# Shaping a minibinder against LAMTOR4

The starting design is a 68-residue minibinder that lays one of its β-strands alongside a strand of the target and rests hydrophobic side chains on a neighbouring helix. The target is late endosomal/lysosomal adaptor and MAPK and MTOR activator 4 (LAMTOR4) from Polyphaga.

Target sequence: MDRIPGQIGYLLLNEDGAVISSSGDLENDEKSADIVMGLITLTSQIDPDALPNHEGFKKLSIKYEGHSYIICLSNRKIHIVKKLNSVDGAALSV

Starting design: QIVFRPGGTINLGGVELEILSVRLESVDDDGNRLYSVKVRRKKDSKEATFYILFDKNGNILEIELVIN

All structures and changes in binding described here are computed predictions rather than measurements.

In the binder's fifth strand, Leu61, Ile63, Leu65 and Ile67 form backbone hydrogen bonds along the target strand that carries Lys59, Ser61 and Lys63. Binder residues Ile2, Phe4, Ile10, Leu12, Phe50 and Phe54 cover the target helix between Gly38 and Ile46, while binder Ile60 sits where that helix gives way to a loop.

Each variant makes one replacement in the running best, initially the starting design, and is compared with it. A replacement is carried forward only if it improves the prediction.

## The face against the target helix

What does L12M do in the binder's first strand, where leucine rests on target Gly38 and Leu39? The result is a predicted loss, and the variant cannot be placed reliably on the target. Methionine is also hydrophobic, but its flexible chain may fit the helix surface less snugly.

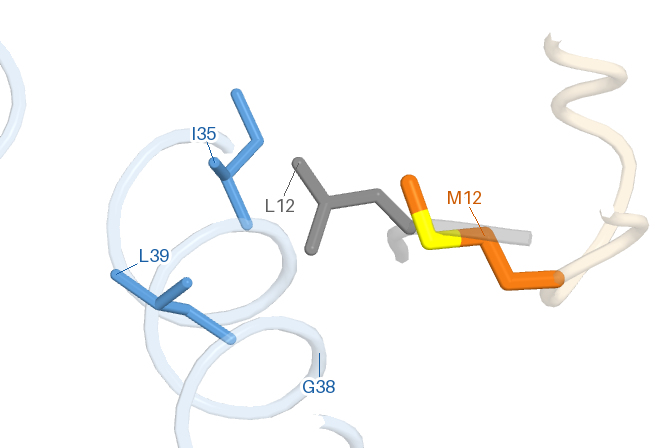
L12M laid onto the earlier pose, with the old side chain gray, the new one orange, and target Ile35, Gly38 and Leu39 blue. Here and below, any dashes link polar atoms that lie close in one sampled model; the description keeps to bonds found in a majority of the models.

How does F50Y fare, adding a hydroxyl to a binder ring that touches target Leu42? It is expected to hurt. The binding arrangement becomes uncertain, perhaps because the hydroxyl would enter hydrophobic surroundings without a hydrogen-bond partner.

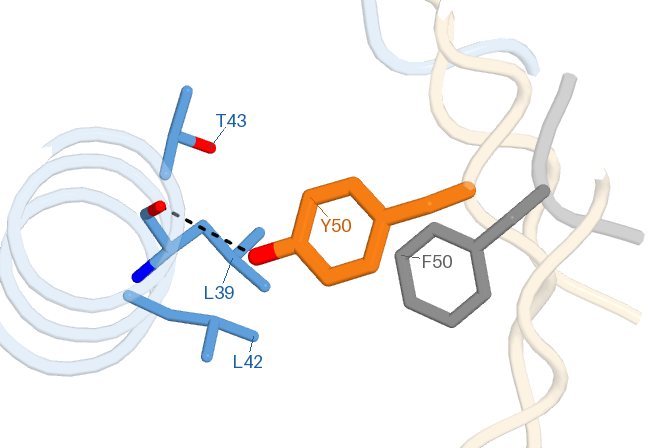
F50Y with target Leu39, Leu42 and Thr43.

## The paired strand

What follows from I63M, at a binder residue that contacts target Thr43 and Leu60 and pairs with the backbone of Lys59 and Ser61? This variant is a poorer predicted binder, with no dependable placement. Isoleucine favors strand geometry and may fill the space between the target's helix and strand more neatly.

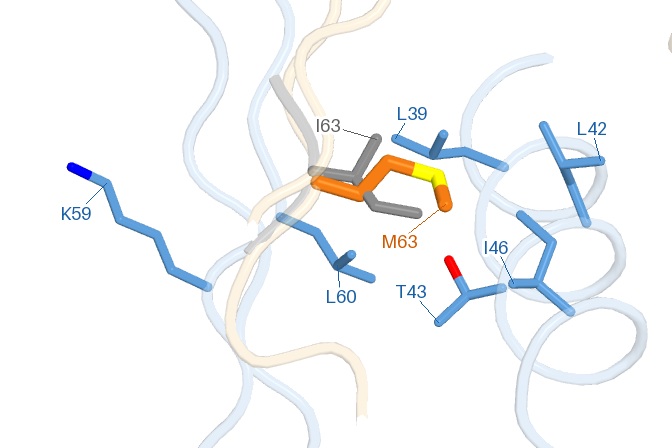
I63M laid onto the earlier pose, near target Thr43, Lys59 and Leu60.

Binder Ile67 lies against target Ile62 and Tyr64 and bonds to the backbone of Lys63, so what comes of I67M? Weaker binding is expected. The new contacts are uncertain, but a flexible side chain may offer this patch a less well-defined surface.

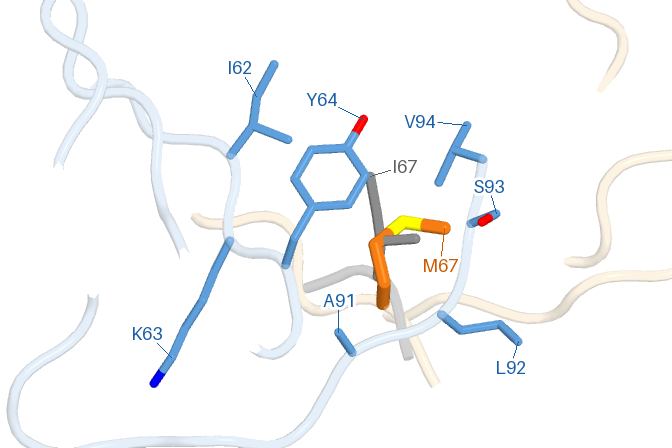
I67M overlaid on the earlier pose, beside target Ile62, Lys63 and Tyr64.

What about L65S, where the binder's leucine touches target Ile62 between backbone bonds to Ser61 and Lys63? The replacement brings a predicted loss and leaves the complex poorly defined. Small, polar serine probably gives up the hydrophobic cover that leucine provides.

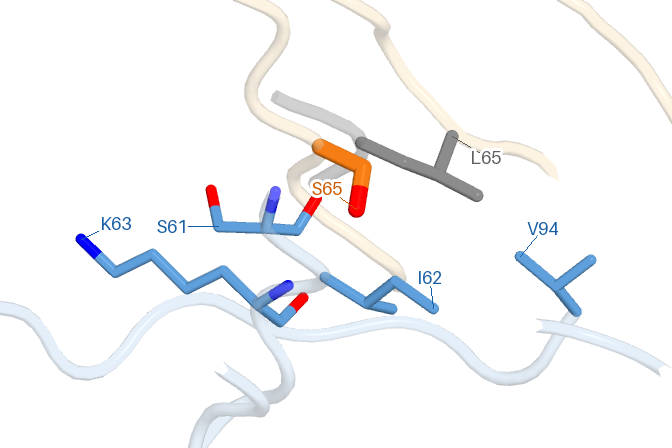
L65S laid onto the earlier pose, with target Ser61, Ile62 and Lys63.

Binder Val66 only grazes target Lys63, so how does V66W affect things? It is expected to hurt, and no reliable position emerges for the tryptophan. So light an original contact explains little, though valine may help keep the strand extended.

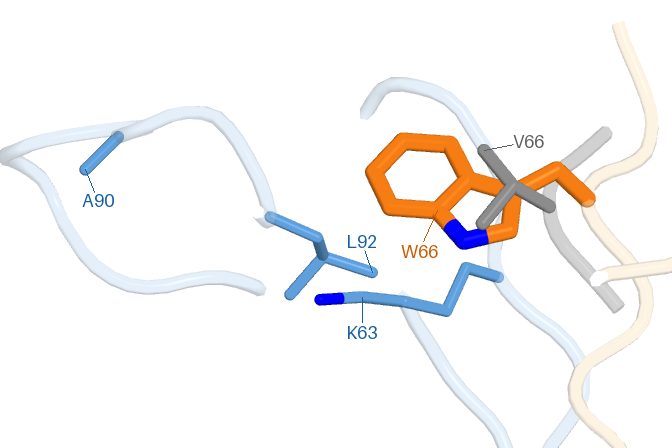
V66W with target Lys63, Ala90 and Leu92.

Does E64D matter, at a binder glutamate that just brushes target Ser61 and Lys63? The variant is expected to be a weaker binder, and its docking is uncertain. The charge is unchanged, so aspartate's shorter reach or lower preference for strands may be responsible.

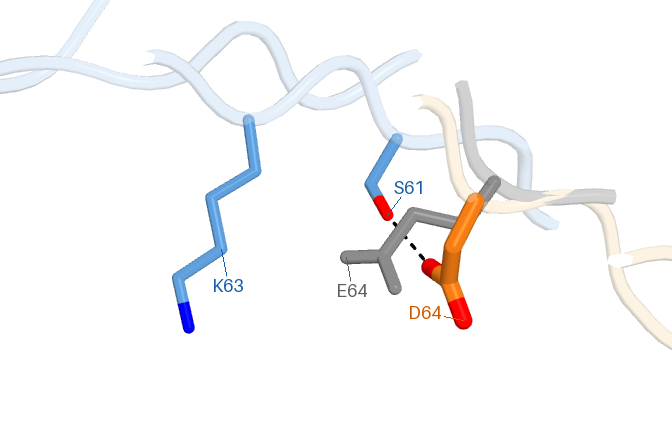
E64D with target Ser61 and Lys63.

## The loops and the periphery

What happens with I60H, at a binder loop residue that nestles against target Ile46 and Asp47 and makes backbone hydrogen bonds to Asp47 and Lys58? A loss is predicted, without a trustworthy bound structure. Histidine's polar ring is plausibly a poor substitute for an aliphatic side chain beside target Ile46.

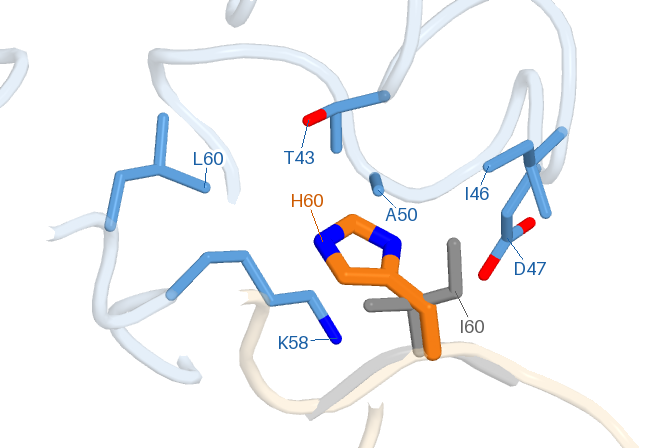
I60H overlaid on the earlier pose, near target Thr43, Ile46, Asp47 and Lys58.

How does G13Y play out, where a binder loop passes lightly over target Asp34 and Gly38? It gives a poorer predicted binder whose placement is unclear. Tyrosine may crowd the helix, or the loop may need a backbone shape that glycine adopts more easily.

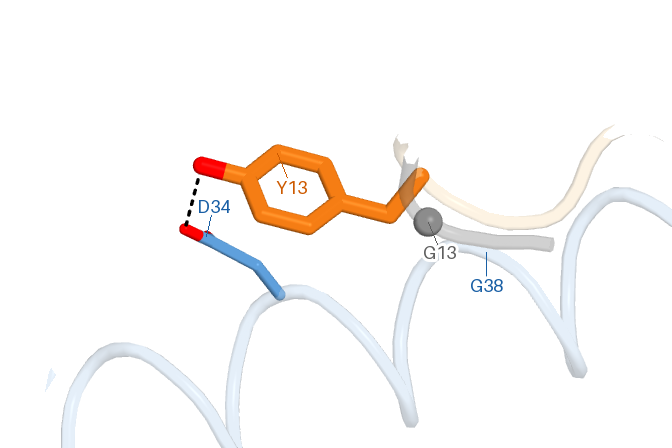
G13Y with target Asp34 and Gly38.

Binder Lys46, in the fourth strand, has no lasting contact with the target, so what does K46L do? It is expected to hurt, and the complex is no longer modelled with confidence. The contacts do not explain this result.

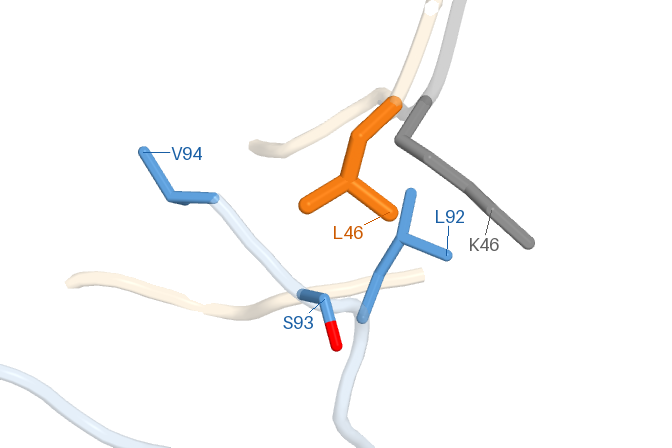
K46L laid onto the earlier pose, with target Leu92, Ser93 and Val94.

## The strand edge and the N-terminus

What does I67L change, exchanging the binder isoleucine on target Ile62 and Tyr64 for its isomer? The outcome is a predicted loss, with no settled binding arrangement. Leucine may shift the contact surface without adding any bulk in return.

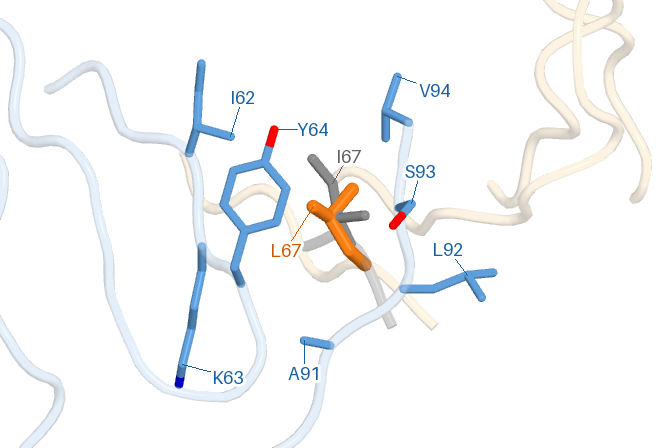
I67L overlaid on the earlier pose, beside target Ile62, Lys63 and Tyr64.

How does E62D fare, shortening the binder side chain that lies along target Lys59? This variant is expected to bind more weakly. Its contacts cannot be read reliably, but aspartate may offer the lysine less surface and support the strand less well.

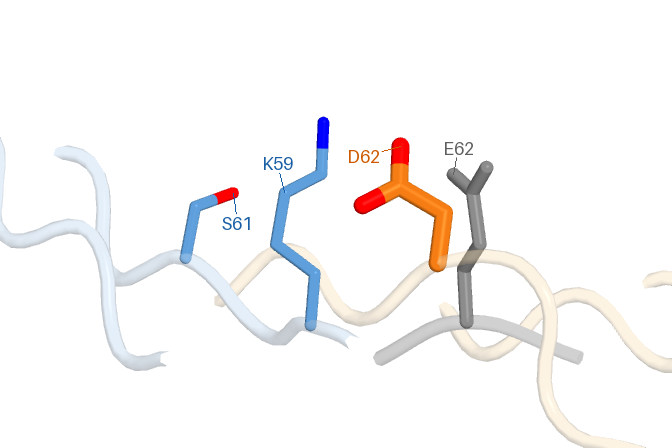
E62D with target Lys59 and Ser61.

What comes of I2D near the binder's N-terminus, where isoleucine leans on target Gln45? Predicted binding falls, and the variant's position is in doubt. A likely cost is trading a nonpolar contact with the helix for a charge that prefers water.

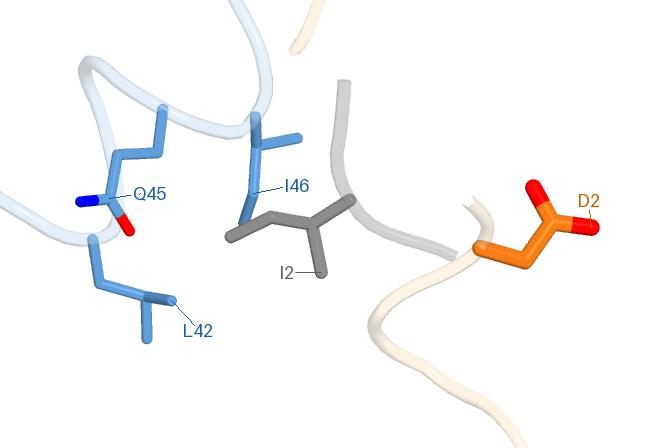
I2D laid onto the earlier pose, near target Leu42, Gln45 and Ile46.

What is the effect of L65V, which puts a smaller hydrophobic residue where the binder's leucine meets target Ile62? The variant is a poorer predicted binder and lacks a convincing fit. Valine suits strands well, so the likelier problem is that it reaches less far across the interface.

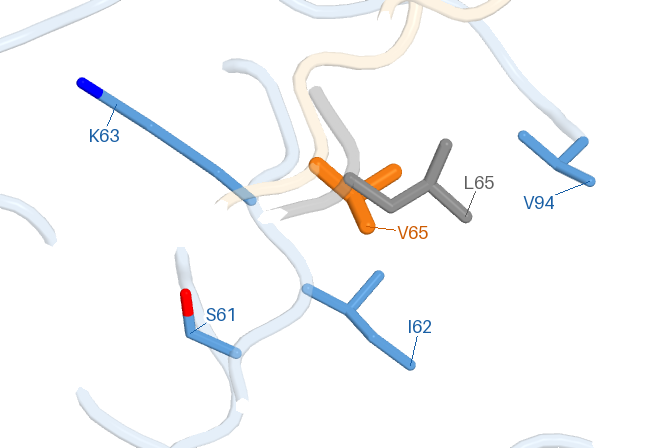
L65V overlaid on the earlier pose, with target Ser61, Ile62 and Lys63.

And I67F, which puts an aromatic ring in place of the binder isoleucine touching target Ile62 and Tyr64? The predicted gain is large, and this variant becomes the running best. Phenylalanine keeps both contacts and the backbone bond to target Lys63. Elsewhere, binder Leu12 now reaches target Leu42 and binder Val15 meets target Ile35, although binder Lys43 comes close to the like charge of target Lys31.

Since methionine and leucine both lose ground here, hydrophobicity alone seems insufficient. A broad, rigid ring may fill the patch better and settle the rest of the binder against the helix.

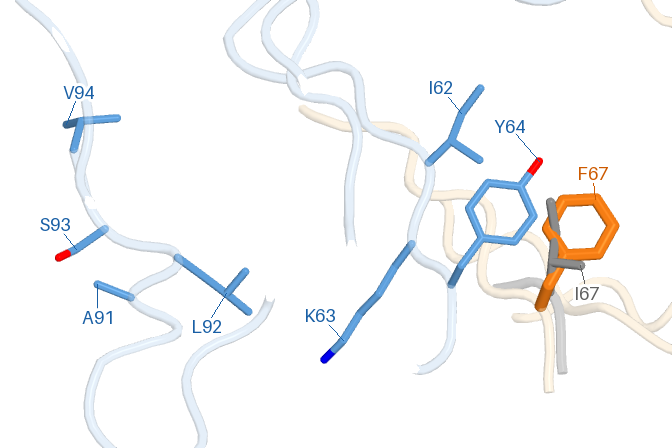
I67F with target Ile62, Lys63 and Tyr64, and the stretch from Ala91 to Val94.

With Phe67 in place, what does E64P do to a binder position that now rests on target Ser61? It is expected to hurt greatly, and no credible complex results. Proline lacks a backbone amide hydrogen and restricts the chain's shape, so it probably distorts the strand that pairs with the target.

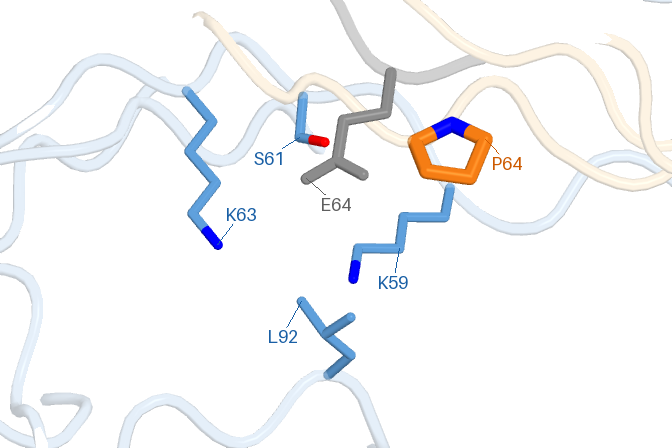
E64P laid onto the earlier pose, near target Lys59, Ser61 and Lys63.

## The strand and the loop leading into it

What follows from N59R, at a binder loop asparagine that touches target His54 in the running best? The variant is expected to be a much stronger binder, and N59R is carried forward alongside I67F. Arginine lies against target Asp47 and forms salt bridges with Asp47 and Asp49, while binder Ile63 gains a contact with target Leu39. The long, positively charged side chain likely helps by pairing with acidic groups that neutral asparagine cannot engage in the same way.

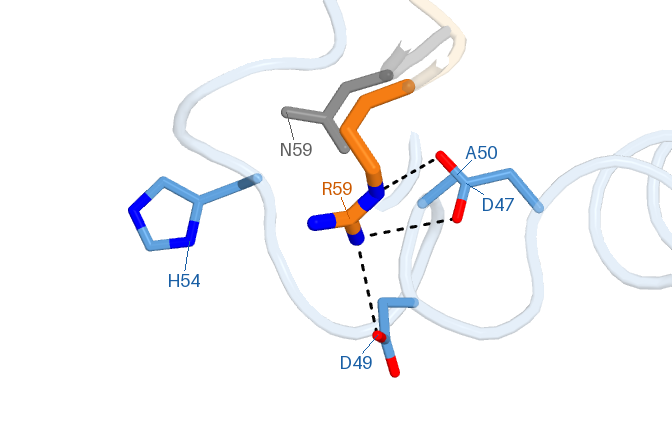
N59R with target Asp47, Asp49, Ala50 and His54.

How does this running best respond to L65W, enlarging the binder residue that touches target Ile62 and pairs with Ser61 and Lys63? A large loss is predicted, and the bound arrangement becomes unreliable. Tryptophan may be bulky enough to push the strands apart. Together with the serine and valine results, this suggests a site sized for leucine.

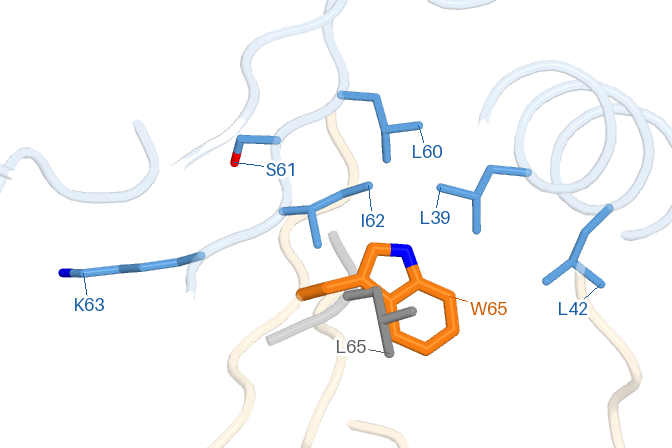
L65W with target Leu39, Leu42, Leu60 and Ile62.

## The whole interface

The best design overall is I67F/N59R, a far better predicted binder than the starting design, with a confidently modelled interface.

Final design: QIVFRPGGTINLGGVELEILSVRLESVDDDGNRLYSVKVRRKKDSKEATFYILFDKNGRILEIELVFN

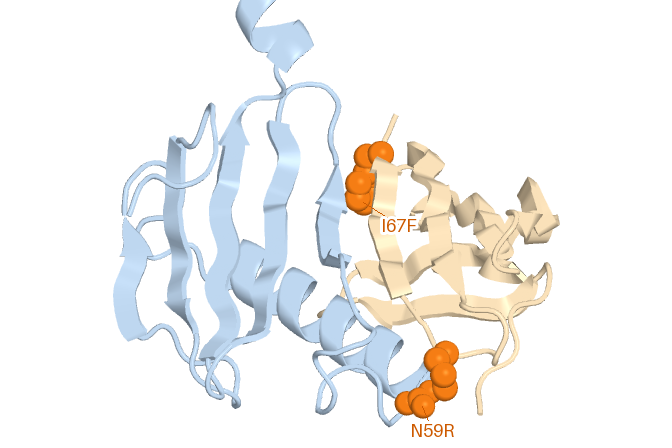
The final complex, with the target pale blue, the binder pale orange, and the side chains from I67F/N59R as orange spheres.

The predictions favor a binder that pairs a regular strand with target residues Lys59 to Lys63 and anchors it with well-fitted hydrophobic side chains. These are isoleucine at binder position 63 against target Leu39 and Leu60, leucine at 65 against target Ile62, and phenylalanine at 67 against target Ile62 and Tyr64. On the strand's other face, glutamate is preferred to aspartate. In the final model, binder Glu62 lies along target Lys59, and binder Glu64 forms a salt bridge with that lysine and a hydrogen bond to target Ser61.

They also favor nonpolar cover for the target helix, especially Leu42 and Ile46, supplied by binder residues including Ile2, Leu12, Phe50 and Ile60. Just past the helix, target Asp47 and Asp49 are well matched by arginine at binder position 59.

The changes to avoid, according to the predictions, are proline or aspartate in the paired strand, methionine in place of the branched hydrophobic contacts, more polar groups against the helix, bulky rings at binder positions 13, 65 and 66, and side chains smaller than leucine at 65.